# Fitting a minibinder to the aromatic and basic surface of a PadR regulator

This site asks a binder to handle two kinds of chemistry at once: helices that present tyrosine rings, and an adjoining stretch of strand and loop rich in positive charge. The target was a transcription regulator PadR N-terminal domain-containing protein from Eubacteriales, and the binder was a 67-residue helical miniprotein.

Target sequence: MARGRSSFKMGTVEMLVLYLLEKKDLYGYQLTNLIREISEGDVDMQESTLYPTVYKLREKGYLSEREVIVGKRRLRVYYHLEDSGRERLADLLEDYRQITRGIRRILECDTLPEEQEK

Starting binder: SAYEVATVRMIFNGLADDHFEKLEREGIGEDDPITQRALSIQRAFRAAQSLDEMKAVFAELKREAAQ

Here is the predicted structure of the unmutated complex.
């Protein structure tokens, strides 16, 4: 069975990209490698899955691109988190914390609450 | 579409960076023919006039990186 995108992973891609860029400007190779490395492979995003999200973030102004020349002719594109992207990240982190706390409570519920009598 | 052009470009840039990183780790310098071929492929990608041409150059990079 091919590993496809799941709605669970897709809901976190934006947050993870913004979070890493808050630490420093990164180029595309670094984004994919850091996600895989830090997650120890548990979050394995292919470029064809990751970059639709990166494109949308750029279009919304949450991140920007900066081309640099390495050596004489080699081009490298760095991504940079803009101030609006920092605000978006803060919102996403709060939502994530709230949702995961709720999910954990559900998954740890051994006895369902009794129904209310009419 | 603008979305496809942008995403193909982003993916190409990532693969190109990965390839250059490998060459540097192997001690293959800027003047080496292998590095010059990779630079020529990057230049051809920037010059591409259509999505089909961009994809063809991308395939060329994939073959080069697999060496």
């Amino acid at each position: 069975m091919a590993r496809g995108r799941s709605s669970f992973k897709m809901g976190t891609v934006e947050m993870l990209v913004l979070y890493l860029l808050e630490k420093k400007d990164l180029y595309g190779y670094q984004l994919t490698n850091l996600i895989r490395e830090i997650s120890e492979g548990d979050v394995d995003m292919q470029e064809s899955t990751l970059y639709p999200t990166v494109y949308k973030l750029r279009e919304k102004g949450y991140l920007s691109e900066r081309e640099v020349i390495v050596g004489k002719r080699r081009l490298r594109v760095y991504y940079h988190l803009e101030d609006s992207g920092r605000e978006r990240l803060a919102d996403l982190l709060e939502d994530y914390r709230q949702i995961t706390r709720g999910i954990r409570r559900i998954l740890e519920c051994d006895t369902l609450p009794e129904e209310q009598e009419k | 579409s603008a979305y496809e052009v942008a995403t193909v470009r982003m993916i190409f840039n990532g693969l190109a960076d990965d390839h250059f990183e490998k060459l540097e780790r192997e001690g293959i310098g800027e003047d080496d023919p292998i590095t010059q071929r990779a630079l020529s492929i990057q230049r051809a990608f920037r010059a591409a006039q259509s999505l089909d041409e961009m994809k063809a150059v991308f395939a060329e990079l994939k073959r080069e990186a697999a060496q």

All structures and binding outcomes here were computed, and none was confirmed by experiment.

In the starting model, binder helix 1 ran past the target's Tyr55, Tyr51, Tyr29 and Tyr27, while the following loop and helix 2 faced target residues Lys72 to Leu75. Each design was compared with the reference, meaning the best design up to that point, initially the starting binder.

## Glu30Asp

Glu30Asp, in the binder's loop, left predicted affinity about the same. Like glutamate, the shorter aspartate rested against target Lys72 and hydrogen-bonded to its backbone, so either length seemed adequate. Elsewhere, binder Arg9 lost its salt bridge to target Glu65 but also moved clear of the like-charged Arg58. Glu30 was retained.

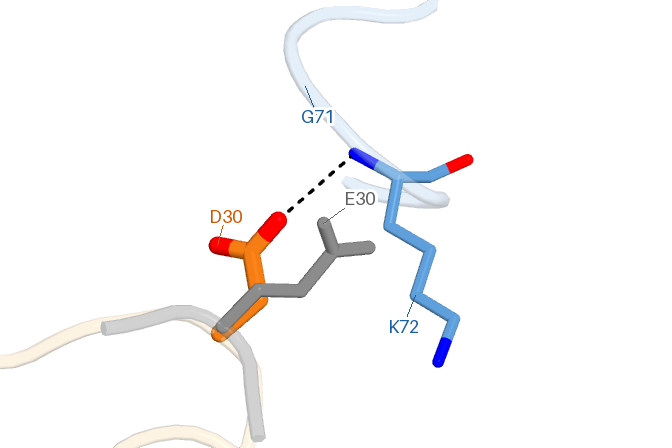
Glu30Asp beside target Gly71 and Lys72, with the old side chain in gray, the new one in orange and target residues in blue. The close-ups each come from a single predicted structure, whose polar contacts are dashed; only those that persist from model to model count as bonds in the text.

## Gly14Gln

Gly14Gln, in helix 1, scored below the reference. Glycine had only grazed target Tyr29, whereas glutamine lay against target Tyr51 and hydrogen-bonded to it and to Thr32. However, binder Ile11 lost contact with target Glu47. The added bulk may have disturbed the seating of the helix, or the hydrogen bonds may not have repaid the cost of stripping water from an amide. Glycine stayed.

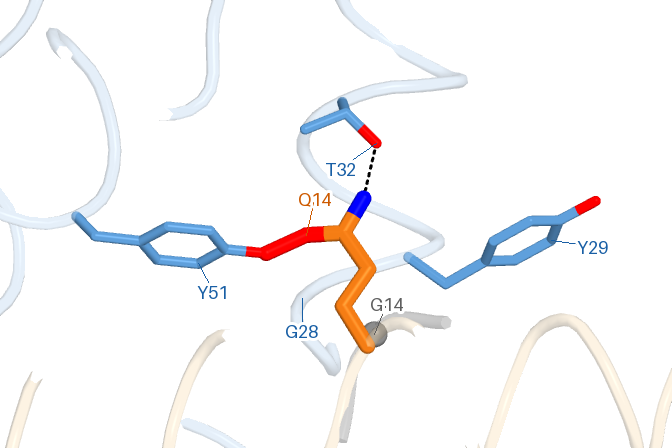
Gly14Gln with target Gly28, Tyr29, Thr32 and Tyr51.

## Ile11Phe

Ile11Phe, in helix 1, was predicted to boost binding greatly. Isoleucine had contacted target Glu47 and Tyr51, and phenylalanine kept these partners while also reaching Ser48. The larger aromatic side chain probably covered this patch of target helix more fully. Binder Arg9 again drew away from target Glu65 and Arg58. This design became the reference.

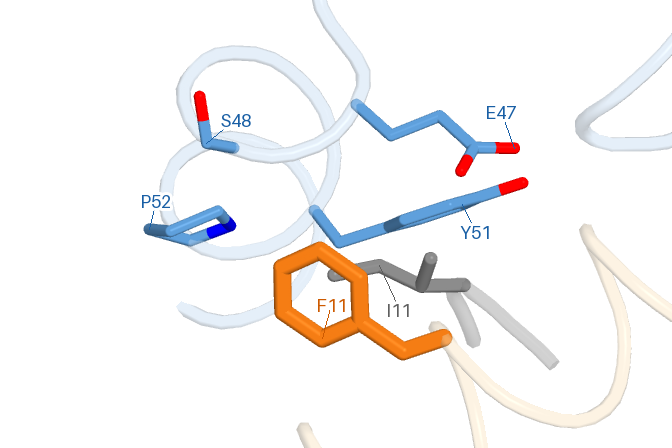
Ile11Phe with target Glu47, Ser48, Tyr51 and Pro52.

## Ala6Glu/Phe20Tyr

The helix 1 pair Ala6Glu/Phe20Tyr gave a much poorer predicted binder. Glu6 kept alanine's contact with target Tyr55 and added a salt bridge to Arg58, while Tyr20 lay against target Arg74 as phenylalanine had. The binder's loop also gained contacts with target Lys72, Arg73 and Arg74.

Against that, binder Phe11 lost target Ser48, and binder Gln42 no longer nestled against target Leu75. A long, charged side chain in alanine's place may have shifted the fit, although this pair alone could not assign the blame. Neither mutation was kept.

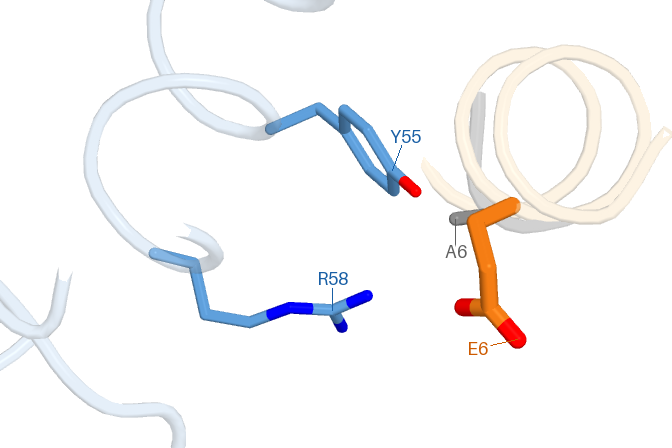
Ala6Glu with target Tyr55 and Arg58.

## Phe11Thr/Phe20Asp

With Phe11Thr/Phe20Asp, also in helix 1, predicted affinity was far lower. Threonine scarcely reached target Glu47 and Tyr51, giving up the ring's coverage there and at Ser48. Asp20 stayed against target Arg74 and formed a salt bridge with it, but binder Asp17 lost its bridge to target Arg76, and binder Gln42 let go of target Leu75. Lost aromatic packing was a plausible cause, with each mutation's share unresolved. The reference was unchanged.

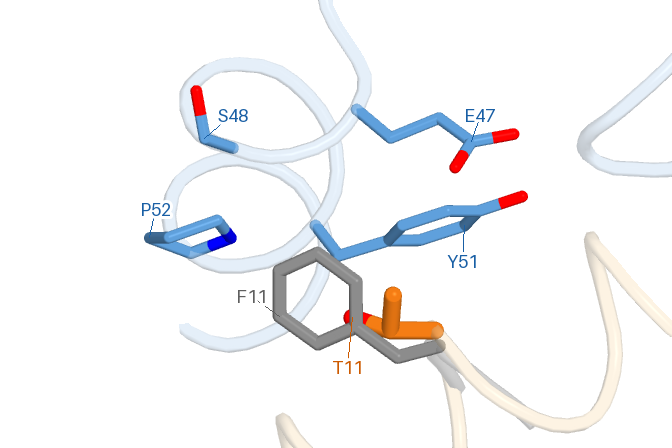
Phe11Thr with target Glu47, Ser48, Tyr51 and Pro52.

## Ser40Asp/Arg43Asp

Ser40Asp/Arg43Asp, in helix 2, was predicted to improve binding. Ser40 had lacked a consistent partner, and Arg43 had held a positive charge near target Arg73. The new aspartates each formed a salt bridge with that arginine. Binder Asp17 also switched from target Arg76 to Arg74, which binder Glu21 now engaged as well.

Replacing repulsion with attraction likely explained the gain, though neither mutation could be credited separately. Both joined Phe11 in the new reference.

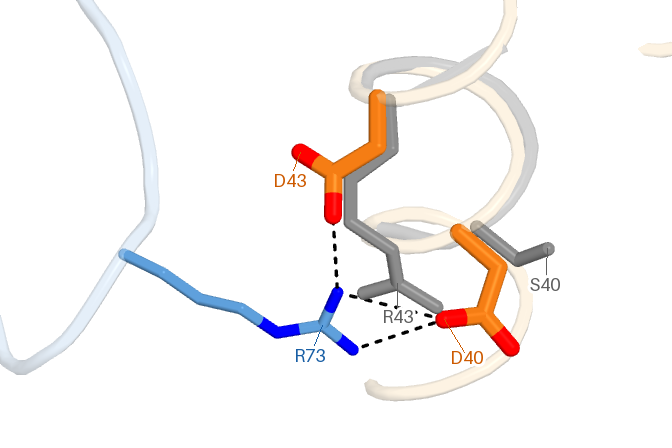
Ser40Asp and Arg43Asp with target Arg73.

## Thr7Leu

Thr7Leu, in helix 1, scored about level with the reference. Threonine had leaned on target Tyr55, and leucine contacted Tyr51 and Pro52 instead. This looked like an even trade of one packing surface for another, and Thr7 remained.

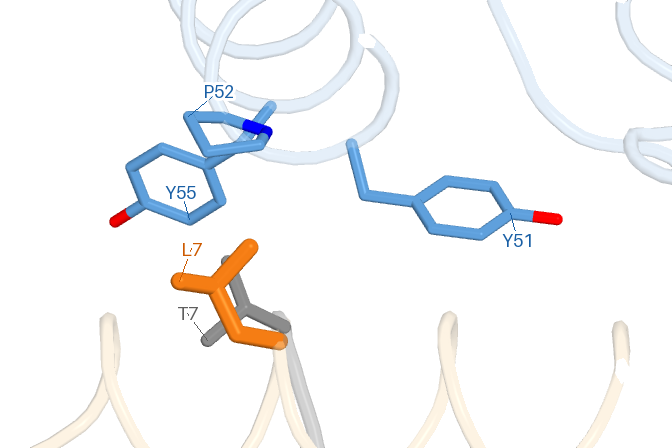
Thr7Leu among target Tyr51, Pro52 and Tyr55.

## Phe20Tyr

On its own, Phe20Tyr made no appreciable difference to predicted binding and was not adopted. Either ring lay against target Arg74, and the hydroxyl found no new partner. This pointed to Ala6Glu as the likely liability in Ala6Glu/Phe20Tyr, with the caveat that the reference had since changed.

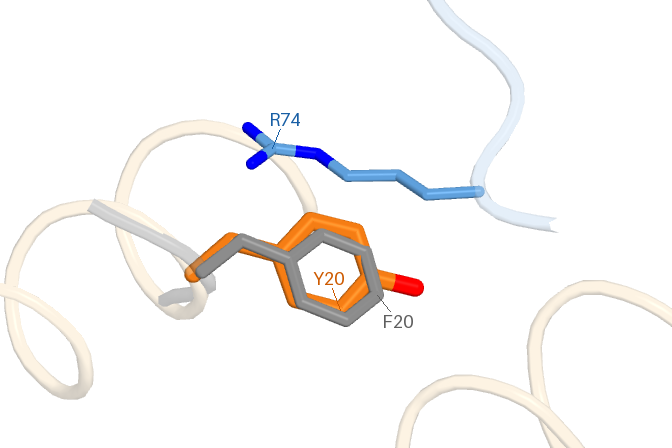
Phe20Tyr next to target Arg74.

## Leu39Trp

Leu39Trp, in helix 2, produced a comparable predicted binder. Leucine had contacted target Arg73 and Arg74, and the larger indole extended to Lys72 too. Meanwhile, binder Glu24 lost its salt bridge to Arg74, binder Gln36 lost its hydrogen bond to Arg73, and binder Asp18 came near the like-charged target Glu47. These costs may have cancelled the extra packing. Leucine was retained.

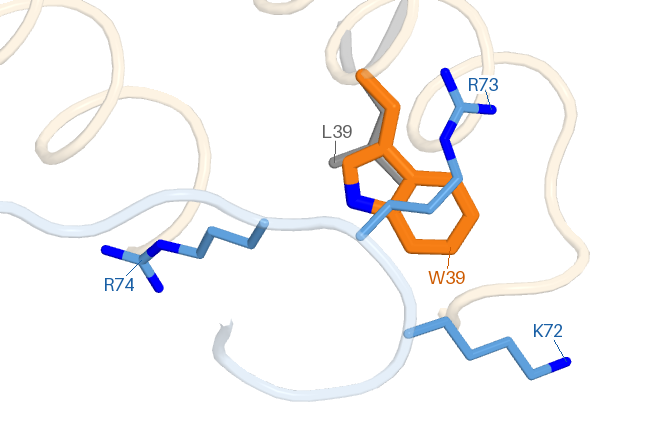
Leu39Trp with target Lys72, Arg73 and Arg74.

## Arg46Asn

Predicted affinity was essentially unchanged by Arg46Asn, farther along helix 2. Arginine had formed a salt bridge with target Glu67 and rested on Leu75, whereas asparagine merely brushed Leu75. Those contacts apparently contributed little, as is common for salt bridges that compete with water. The reference kept Arg46.

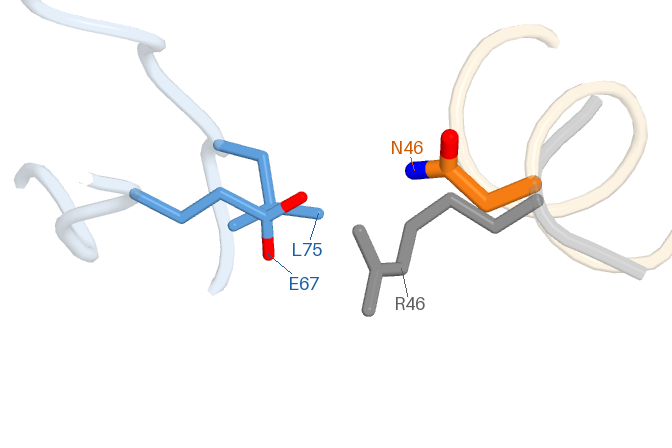
Arg46Asn with target Glu67 and Leu75.

## Glu24Leu

Glu24Leu, late in helix 1, was predicted to impair binding severely. Glutamate's salt bridge to target Arg74 gave way to a marginal touch from leucine, which offered nothing to the charge. Because Leu39Trp had lost the same bridge without a net penalty, the bridge alone may not explain the drop. Removing a negative charge beside this basic stretch could have mattered too. Glu24 stayed.

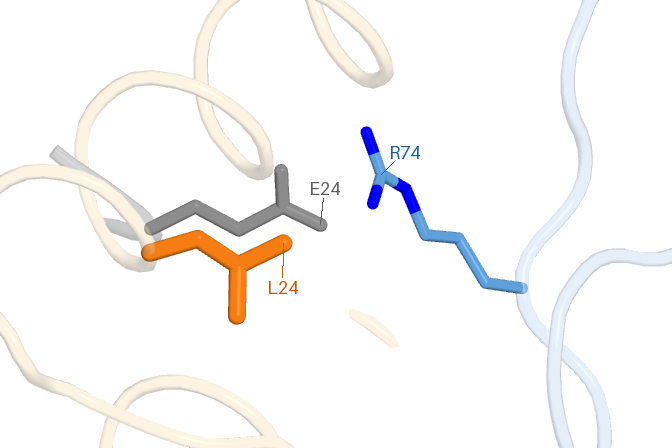
Glu24Leu near target Arg74, with the old binder superimposed on the new pose.

## Asp43Pro

Asp43Pro, in helix 2, scored far below the reference and was discarded. The salt bridge to target Arg73 disappeared, proline made no lasting contact in its place, and binder Asp17 lost its bridge to target Arg74. Proline also lacks the backbone NH that a helix uses for hydrogen bonding, so distortion may have compounded the loss of charge.

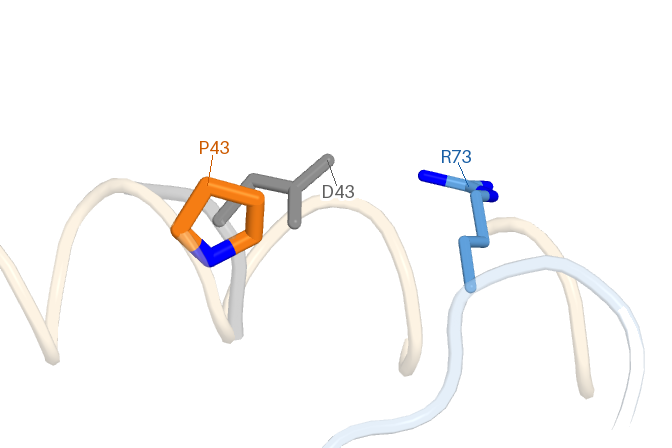
Asp43Pro with target Arg73.

## Asp43Glu

Asp43Glu, at the same position, scored on a par with the reference. The longer acid preserved the salt bridge to target Arg73, suggesting that charge mattered more here than exact reach. Asp43 was carried forward.

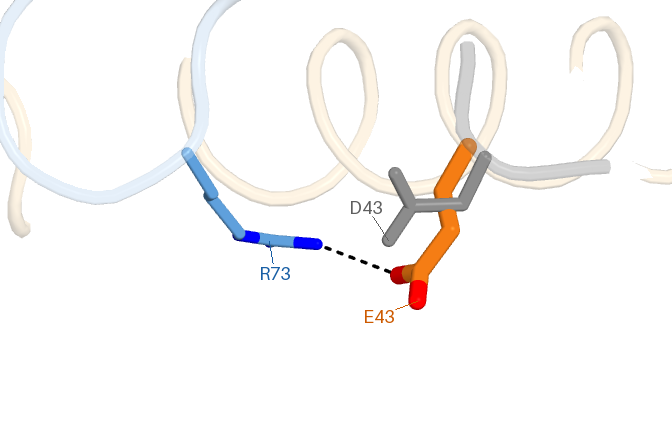
Asp43Glu with target Arg73.

## Phe20Asp

Phe20Asp alone was predicted to diminish binding. Aspartate kept the contact with target Arg74 and added a salt bridge, but neighboring acids rearranged. Binder Asp17 moved from Arg74 to target Arg76, and binder Glu21 lost its bridges to these arginines. A new backbone hydrogen bond from binder Leu39 to target Arg73 did not make up the difference.

A ring, whether phenylalanine or tyrosine, probably supported Arg74 without competing with the surrounding acids, and Phe20 stayed. The larger drop for Phe11Thr/Phe20Asp, albeit from an earlier reference, suggested that Phe11Thr had done harm of its own.

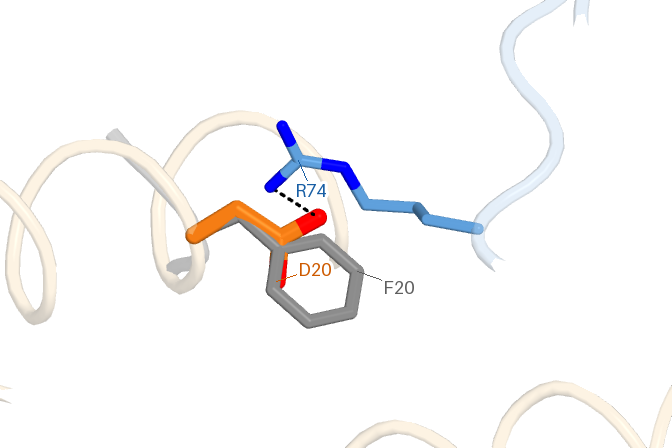
Phe20Asp next to target Arg74.

## Glu21Pro/Glu30Arg

Glu21Pro/Glu30Arg, altering helix 1 and the loop, had much lower predicted affinity. Glu21 had hydrogen-bonded to target Tyr27, lain against Tyr29 and paired with Arg74 and Arg76, while proline only skimmed Arg74. Arg30 gave up glutamate's hold on target Lys72 and put a positive charge in a loop facing basic residues.

Other contacts shifted as well, including loss of the bridge from binder Glu24 to target Arg74. Lost interactions, helix strain and repulsion could all have contributed, and their effects could not be separated. Both mutations were dropped.

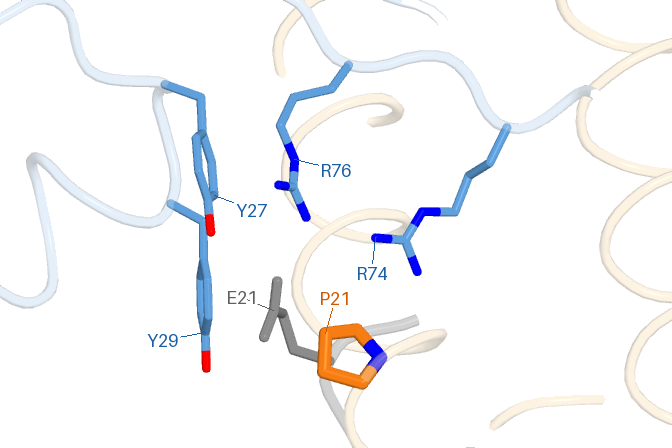
Glu21Pro with target Tyr27, Tyr29, Arg74 and Arg76.

## Asp18Gln

Asp18Gln, in helix 1, scored above the reference. Both side chains rested against target Tyr29, so the local contact did not explain the gain. Elsewhere, binder Asp17 added a salt bridge to target Arg76, and binder Leu39 gained a backbone hydrogen bond to target Arg73. Binder Glu21 and Arg25 lost their links to target Arg74 and Tyr29, respectively. A neutral amide may have eased the crowding of negative charge around binder Asp17 and Glu21. This design became the reference.

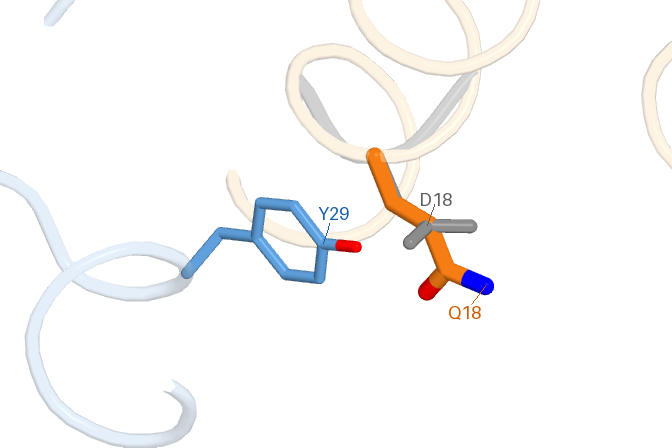
Asp18Gln beside target Tyr29.

## Leu39Pro

Leu39Pro, in helix 2, was a far poorer predicted binder and was not kept. Proline still touched target Arg73 but lost leucine's backbone hydrogen bond to it and the packing against Arg74. Binder Asp17 also lost Arg74, although binder Glu30 picked up that arginine and target Gly71. Since tryptophan had been tolerated, proline's short reach and its strain on the helix were the likely problems.

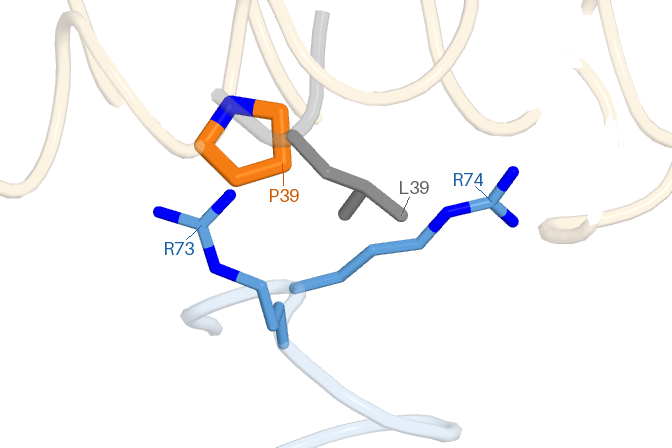
Leu39Pro with target Arg73 and Arg74.

## What the predictions favor at this site

The best design overall was Ile11Phe/Asp18Gln/Ser40Asp/Arg43Asp. It scored far above the starting binder, and its interface was modelled with confidence.

Final binder: SAYEVATVRMFFNGLADQHFEKLEREGIGEDDPITQRALDIQDAFRAAQSLDEMKAVFAELKREAAQ

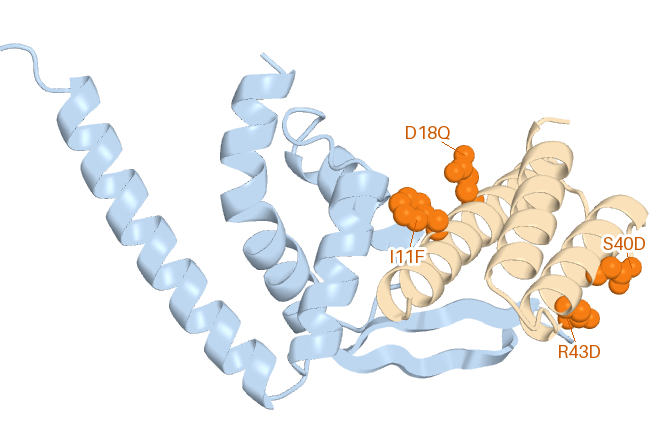
The whole final complex, with the target in pale blue, the binder in pale orange and side chains that differ from the start as orange spheres.

Against the target's Tyr51 and Tyr55 helix, the predictions favored close, largely nonpolar packing. Phenylalanine at binder position 11 gave the largest gain, alongside contacts from binder Tyr3, Ala6, Thr7 and Met10. Small residues appeared preferable at position 14 and probably at 6, and neutral glutamine was favored over aspartate at 18, facing target Tyr29.

Against target Lys72 to Arg76, they favored acids interspersed with packing residues. On the binder, that meant an acidic pair at 40 and 43 for Arg73, with either acid serving at 43, and Glu24 for Arg74, supported by Asp17, Glu21 and an acid at 30. It also meant an aromatic ring at 20 and leucine or tryptophan at 39. Positions 7 and 46 tolerated the replacements tried.

The predictions disfavored proline in the interface helices, loss of the acid at 24 and, less certainly, positive charge facing the basic loop. They also argued against adding polar contacts at the expense of a snug fit, since new hydrogen bonds or salt bridges at binder positions 6, 14 and 20 each appeared in poorer predicted binders.